The starting design is a 70-residue helical minibinder set against a bacterial ABC-type quaternary amine transporter. All structures and binding effects described here come from computation, not from experiment.

Target sequence: MVQLINVENISKTFGDKVVLNDLSLTIDKKEVVTLIGSSGCGKSTLVRCIAGLESIQKGKITIDNTEVKNVKSVAGKIGMVFQNFNLFPHYTVLDNVSKPLQTIKKMKKSEADELGRELLKKVHLEDQASQYPSTLSGGQKQRVAIARALAMNPEIMIFDEPTSSLDPELAHEVFETIRDLAEEGQTMIIVTHQINAIKNFATRVVFLSHGKIAAQGDVETMFGKSDNEELNKFLKMVDFDDLKE

Starting binder sequence: MDVWEMLEKMNSFKGLSDEEIRKEVNKLVSELKSIDELDEVIYLMQMYLSSPKVMIIAYEVLQERKKKFQ

Backbone model:
Amino acid sequence: MVQLINVENISKTFGDKVVLNDLSLTIDKKEVVTLIGSSGCGKSTLVRCIAGLESIQKGKITIDNTEVKNVKSVAGKIGMVFQNFNLFPHYTVLDNVSKPLQTIKKMKKSEADELGRELLKKVHLEDQASQYPSTLSGGQKQRVAIARALAMNPEIMIFDEPTSSLDPELAHEVFETIRDLAEEGQTMIIVTHQINAIKNFATRVVFLSHGKIAAQGDVETMFGKSDNEELNKFLKMVDFDDLKE
Amino acid sequence: MDVWEMLEKMNSFKGLSDEEIRKEVNKLVSELKSIDELDEVIYLMQMYLSSPKVMIIAYEVLQERKKKFQ
């Protein structure tokens, strides 16, 4: 296994509140790591620290041997997908994907548009290239955001609650796309409460509690039998919520 | 300040009121010297800005500033 990400004893505070407390985590290339835990346990903070979007007070994070100092230092290595789509409504679907290639990566328009269409094909939206975001479902909008993140040719895709604003049918569409990318070997971190959606393709599950990793392991170990009482309680709550879907 | 530093500052504005965000974003945007820099900030925001409220307000301010270059 080839290590891609090394989180070394990091701590993160907001004022006096400790959100991550001496946390260490490694992620290998091609892993699909799912972060789970109760609301407020530090999941989104952790992935934002890894992406350089939140500073750390102690420790060190590296991505592919590059220390994360800020998002600029690792922008060429990461792709971010947030809960909100961040699509510009007056730009076509294609323009939302290809314009960053022209502006940030300085690609010629014809090359950027060609790559943008290939990325849209990868997320099954090639036929919508000339349409505008207002014509798309929430699931389609998030798949455009995924295509845009892929445009940076990232070493790792980071999904921060990518379906929490979507109804179940649309959330399913997004997770099917994420699964397809994972099967192609894309390294990923996924923050989600949708445990059943990731069971079939996650390679490792990491359970956060009170700013620490309380348990981790493969899907079978984490969702089967565990001695961790907090994890067992959490999984019971998730099973109840999944029945409401 | 460069466009990446502007993005980092915008990410730090989560938790501020709408009025405070608009005030701080206007300060940052006043330093932009060209449409090319403005477009670069817009697309960095699209890719790396995590707060929807900051995104909406910053985009409005940047679009208004862009009109002044045109």

The binder's third helix forms the center of the interface, with Tyr43, Leu44 and Met47 covering a largely nonpolar target patch around Pro100 and Ile104. Binder Gln46 hydrogen-bonds to target Asn86 and Asn96. On one flank, the first helix lies near target Val71 and Lys72, and on the other, the fourth helix rests against target Phe88. Each variant is compared with the baseline, the best design so far.

The first variant combines M47Q and M55L. Binder Met47 touches target Pro100, Ile104, Arg148 and Met152, while Met55 meets target Phe88. Carrying both mutations, the binder is predicted to attach about as firmly as before, and the baseline stays. Gln47 keeps only Arg148 and Met152, while Leu55 adds Asn86, so a loss and a gain may cancel.

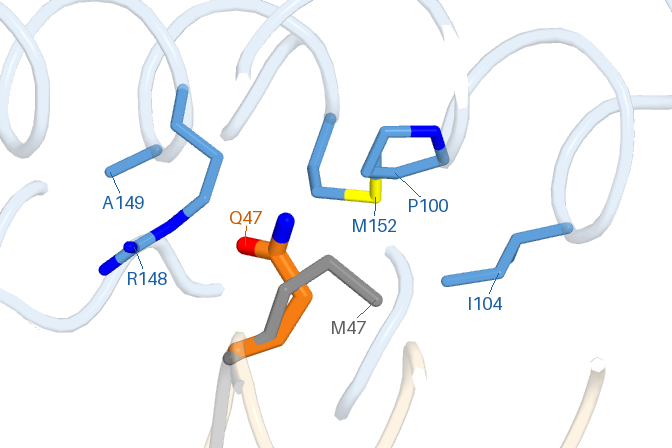
M47Q near target Pro100, Ile104, Arg148 and Met152, with the old side chain gray, the new one orange and target residues blue. Throughout, dashed lines are the polar contacts of just the one model drawn; the text counts only contacts that most of the models share.

L44E replaces a third-helix leucine that rests on target Ile104. Predicted binding falls far below the baseline's, and the mutation is dropped. The variant has no reliable placement on the target, probably because a carboxylate is costly to strip of water beside a hydrocarbon side chain.

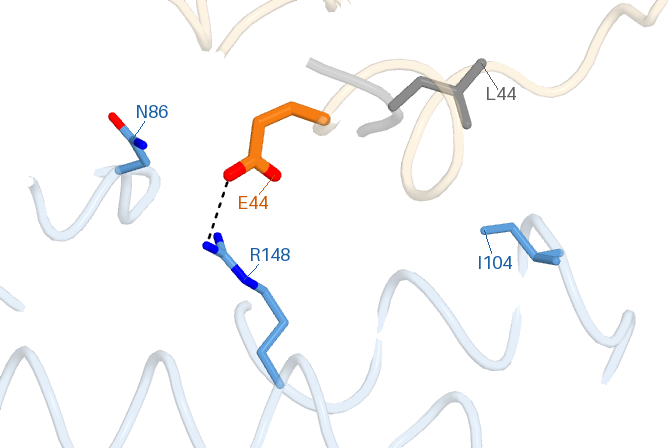
L44E with target Asn86, Ile104 and Arg148.

Next come E40K, Q46M, L49K and S50A. Binder Glu40 touches target Thr103, Gln46 bonds to Asn86 and Asn96, and in the following loop Leu49 bonds through its backbone to Asn86 while Ser50 meets Phe82. This set is expected to bind much more loosely and is discarded. Lys40 gains a hydrogen bond to the Thr103 backbone, but Met46 and Lys49 give up the bonds to Asn86, and Ala50 loses steady contact. Disturbing the target's Asn86 loop may be the cause, though no single mutation can be blamed.

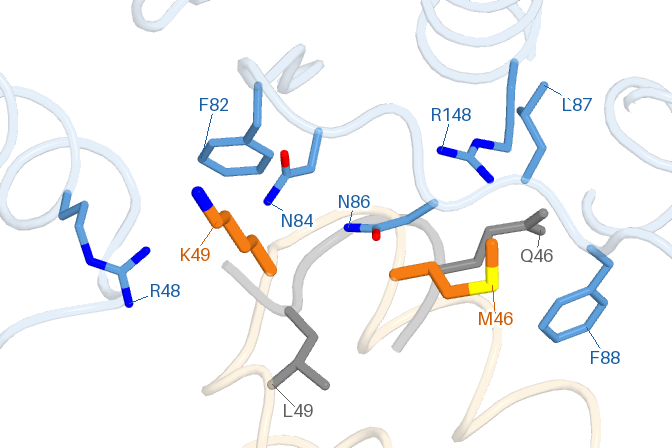
Q46M and L49K near target Arg48, Phe82, Asn86 and Phe88.

E8R and S50N alter binder Glu8, which hydrogen-bonds to target Asn70, and Ser50, beside target Phe82. Once they are made, the modelled interaction is weakened, so neither is kept. Arg8 finds no lasting partner, Asn50 bonds to target Asn84, and the binder shifts, breaking the salt bridge from its Asp2 to target Lys72. Either mutation could drive the movement.

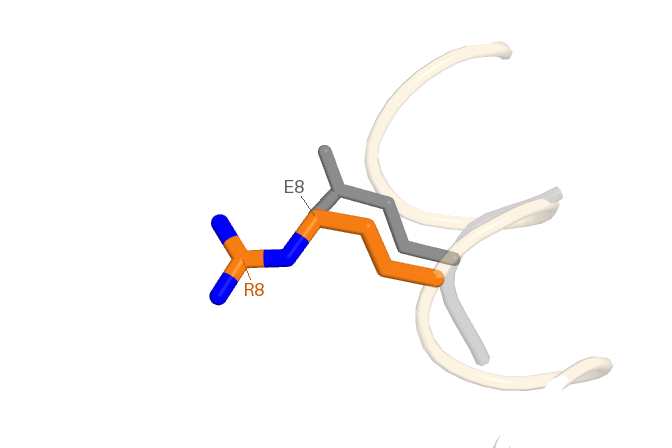
E8R, with the old binder laid onto the new pose and no target residue close enough to draw.

E8M changes the same Asn70-bonded glutamate on its own. Introducing it raises predicted binding, and this variant becomes the baseline. Met8 lies against target Leu53, suggesting that nonpolar contact serves better here than an exposed hydrogen bond. Across the interface, binder Tyr59 also gains a hydrogen bond to target His90.

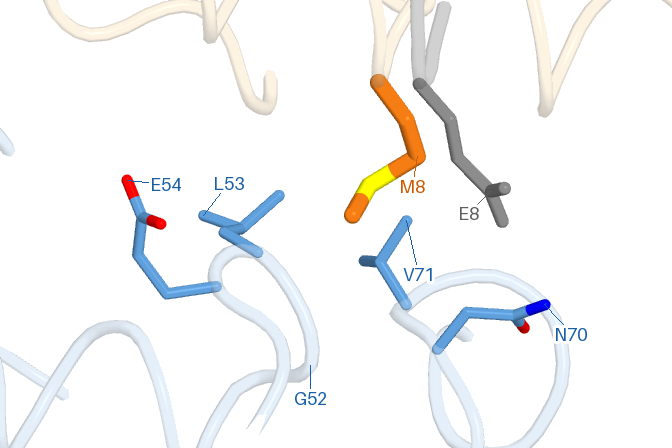
E8M among target Leu53, Asn70 and Val71.

N11Y enlarges a first-helix asparagine that only grazes target Leu53. With it, the binder is expected to hold on with about equal firmness, and the baseline is unchanged. Tyr11 does settle against Leu53, but an added contact need not bring a net gain.

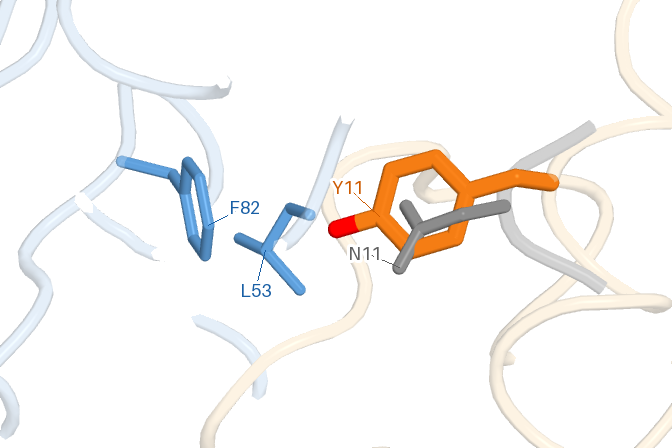
N11Y with target Leu53 and Phe82.

The next variant pairs N11Y with Q63F, at a fourth-helix glutamine that has no steady target partner. Its computed binding surpasses the baseline's, and both mutations are carried forward. Tyr11 again meets Leu53, while Phe63 joins target Phe88, His90 and Tyr91. Since N11Y alone made little difference, the gain probably comes from fitting Phe63 into this aromatic cluster.

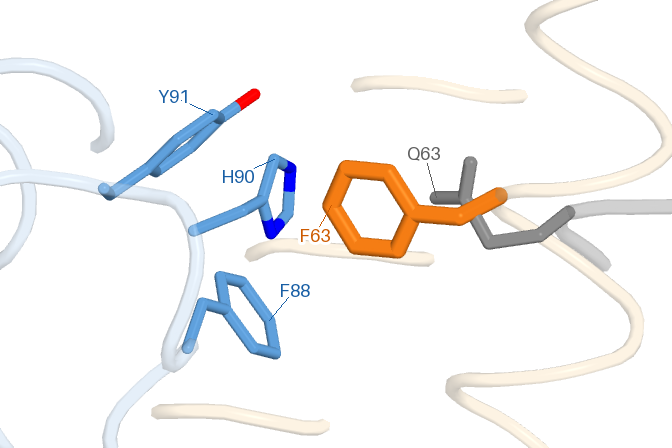
Q63F with target Phe88, His90 and Tyr91.

L7I, I42R, Y59L and F63L are made together. Binder Leu7 brushes target Val71 and Ile42 touches Phe88, while Tyr59 and Phe63 cover the target stretch from Phe88 to Tyr91. The prediction is for far looser binding, and the baseline stands. Arg42 hydrogen-bonds to Tyr91, but Ile7, Leu59 and Leu63 make no steady contact. The leucines seem unable to reach where the rings did, although the other mutations may share the blame.

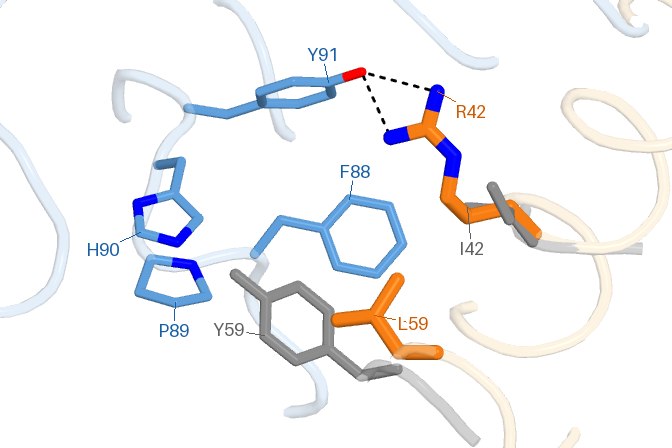
Y59L and I42R near target Phe88, Pro89, His90 and Tyr91.

M8R exchanges the binder methionine lying against target Leu53. With this change, the predicted interaction is undermined, so Met8 stays. Arg8 meets target Ser55 instead, and the bridge from binder Asp2 to target Lys72 disappears, as it did in the earlier Arg8 variant. A charged tip appears poorly suited to this nonpolar spot.

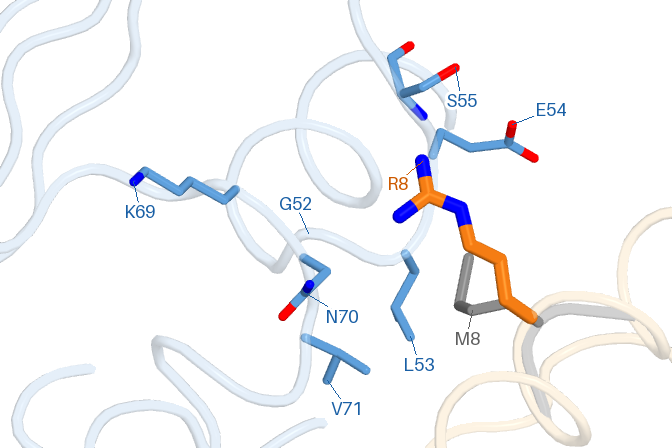
M8R near target Leu53, Ser55 and Val71.

Q46N removes one methylene from the binder glutamine that touches target Asn86, Phe88, Asn96 and Arg148. Introducing it lowers computed binding, and it is set aside. Asn46 makes backbone hydrogen bonds to Asn86 and Arg148 but no longer reaches Asn96 or Phe88. Because the amide is retained, the likely problem is length.

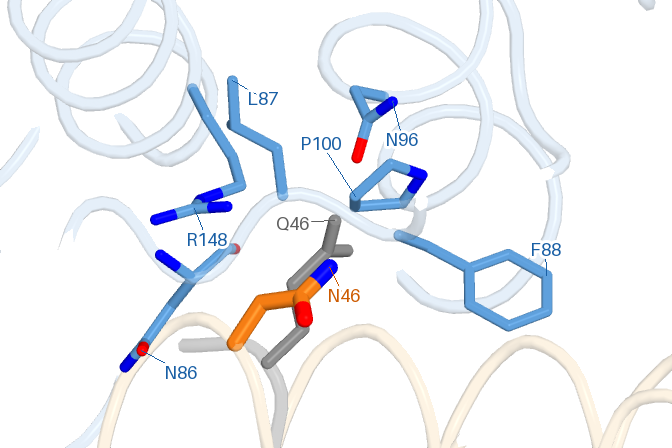
Q46N among target Asn86, Phe88, Asn96 and Arg148.

W4Y, Y43S, P52Q and M55F span the interface. Binder Trp4 touches target Val71, Lys72 and Ala75, and Tyr43 stretches from Phe88 and Tyr91 to Ile104. Binder Pro52 meets target Asn84, and Met55 meets Asn86 and Phe88. Carrying all four, the binder is predicted to attach more firmly, making this the new baseline. Tyr4 gives up Val71, which binder Met8 now reaches. Ser43 hydrogen-bonds to Thr103 while still touching Pro100 and Ile104, Gln52 only skims Asn84, and Phe55 adds Leu87. Smaller side chains at 4 and 43 may let the binder seat better, but the credit cannot be divided.

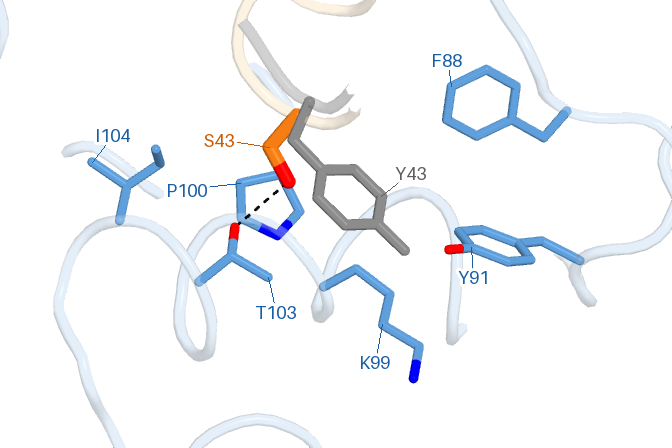
Y43S near target Tyr91, Pro100, Thr103 and Ile104.

Y4F, E40I, F55S and Y59W follow. Binder Tyr4 touches target Lys72 and Ala75, Glu40 meets Ile104 and forms a salt bridge with Lys106, and Phe55 and Tyr59 together cover Asn86 through His90. Predicted binding trails the baseline's, and none is adopted. Phe4 keeps the same partners, but Ile40 cannot form the bridge, Ser55 nearly leaves the surface, and Trp59 moves toward Asn86, losing His90. Tryptophan may only partly make up for the missing ring at 55.

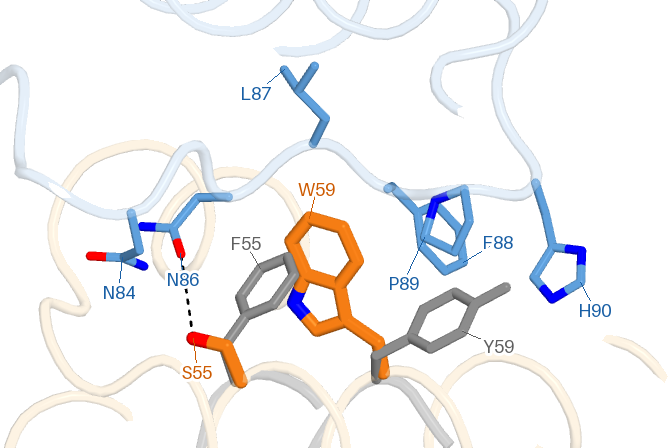
Y59W and F55S along target Asn86, Leu87, Phe88 and His90.

Q46Y, L49Q, F55L and Y59H all face the target loop around Asn86. Binder Gln46 and the Leu49 backbone hydrogen-bond to that loop, and Phe55 and Tyr59 lie along it. The combination is expected to be much looser, so the baseline remains. Tyr46 loses the bonds to Asn86 and Asn96, Gln49 loses one to Asn84, Leu55 touches only Asn86, and His59 only Phe88. These losses plausibly add up.

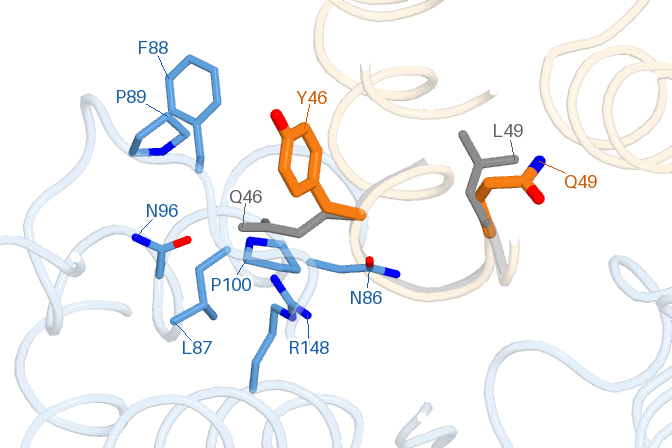
Q46Y and L49Q near target Asn86, Phe88, Asn96 and Arg148.

Q46M and Y59S replace the binder glutamine bonded to target Asn86 and Asn96 and the tyrosine bonded to target His90. Once both are made, the modelled interaction is roughly preserved, and the baseline is retained. Ser59 touches only Phe88, but Met46 keeps backbone bonds to Asn86 and Arg148 and reaches Phe88, Tyr91 and Pro100. A long nonpolar side chain at 46 may offset the lost contacts, so neither original residue is indispensable.

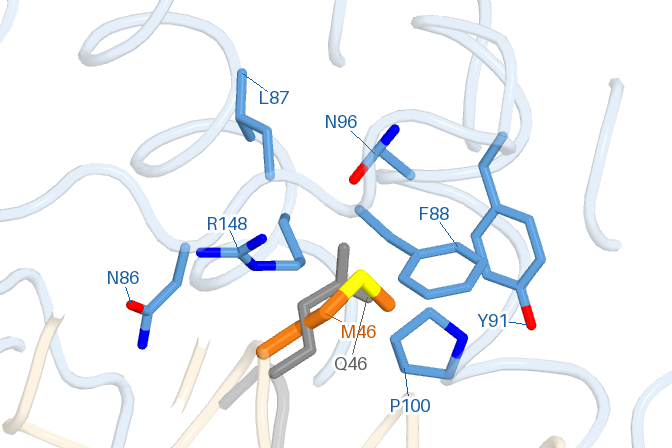
Q46M among target Asn86, Phe88, Tyr91, Pro100 and Arg148.

S50D puts a charge on the binder loop serine beside target Phe82. Introducing it leaves predicted binding essentially intact, and Ser50 stays. Asp50 forms a salt bridge with target Arg48, whose benefit may be offset by the cost of displacing water from both charges.

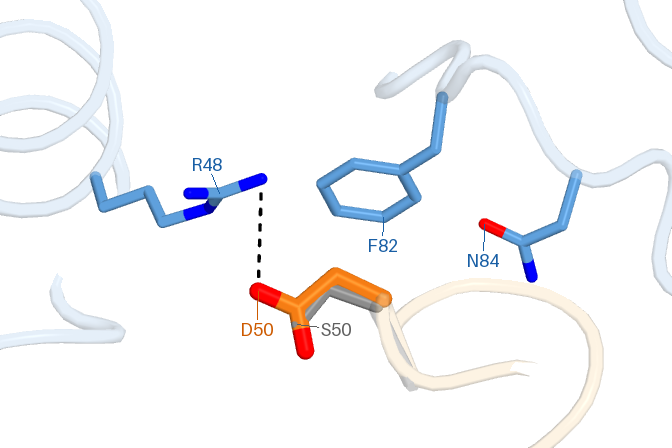
S50D with target Arg48, Phe82 and Asn84.

M8V, K14E, M45K and L49V come next. Binder Met8 touches target Leu53 and Val71, Lys14 sits near the like-charged Arg48, Met45 grazes Asn86 and Phe88, and the Leu49 backbone bonds to Asn84 and Asn86. With these mutations, the binder is predicted to attach far less firmly, and they are rejected. No dependable bound arrangement emerges, so contacts cannot show which change is responsible.

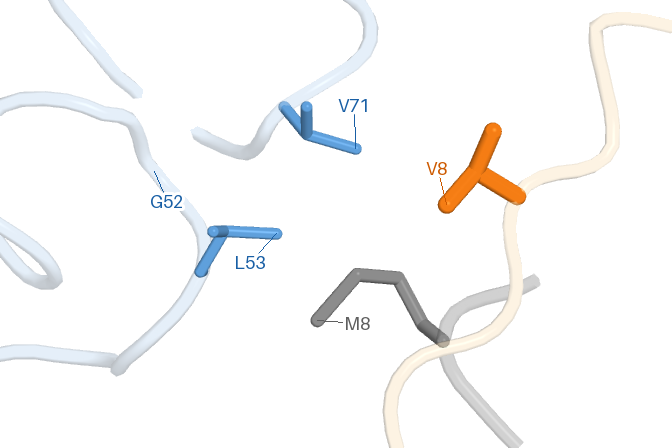
M8V near target Gly52, Leu53 and Val71, with the variant laid onto the earlier design's pose.

The best design overall carries W4Y, E8M, N11Y, Y43S, P52Q, M55F and Q63F. Its interface is modelled with confidence, and it is predicted to bind far better than the starting design.

Final binder sequence: MDVYEMLMKMYSFKGLSDEEIRKEVNKLVSELKSIDELDEVISLMQMYLSSQKVFIIAYEVLFERKKKFQ

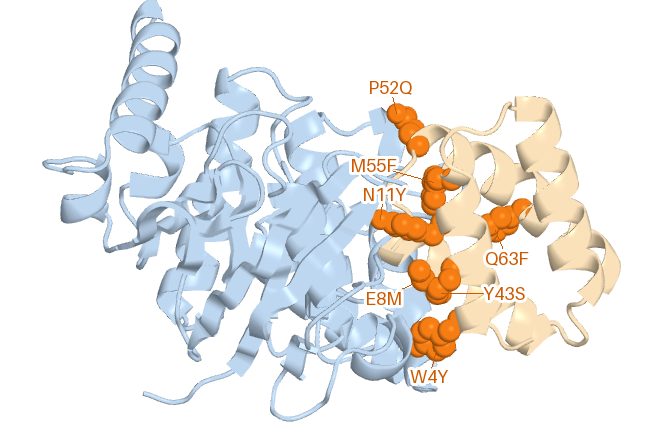
The final complex, with the target pale blue, the binder pale orange and side chains that differ from the start shown as orange spheres.

For this target, the predictions favor nonpolar contacts spread around a hydrogen-bonded center. Binder position 44 suits leucine against target Ile104, and position 8 suits methionine against Leu53 and Val71. Position 46 appears to need a long, flexible side chain such as glutamine, with the backbone at 46 and 49 bonded to the target's Asn86 loop. Aromatic rings at 55, 59 and 63 cover the target from Asn86 to Tyr91, with the clearest support for Phe63, while a small serine is enough at 43. The predictions argue against glutamate at 44, arginine at 8, asparagine at 46, and shrinking several fourth-helix rings at once.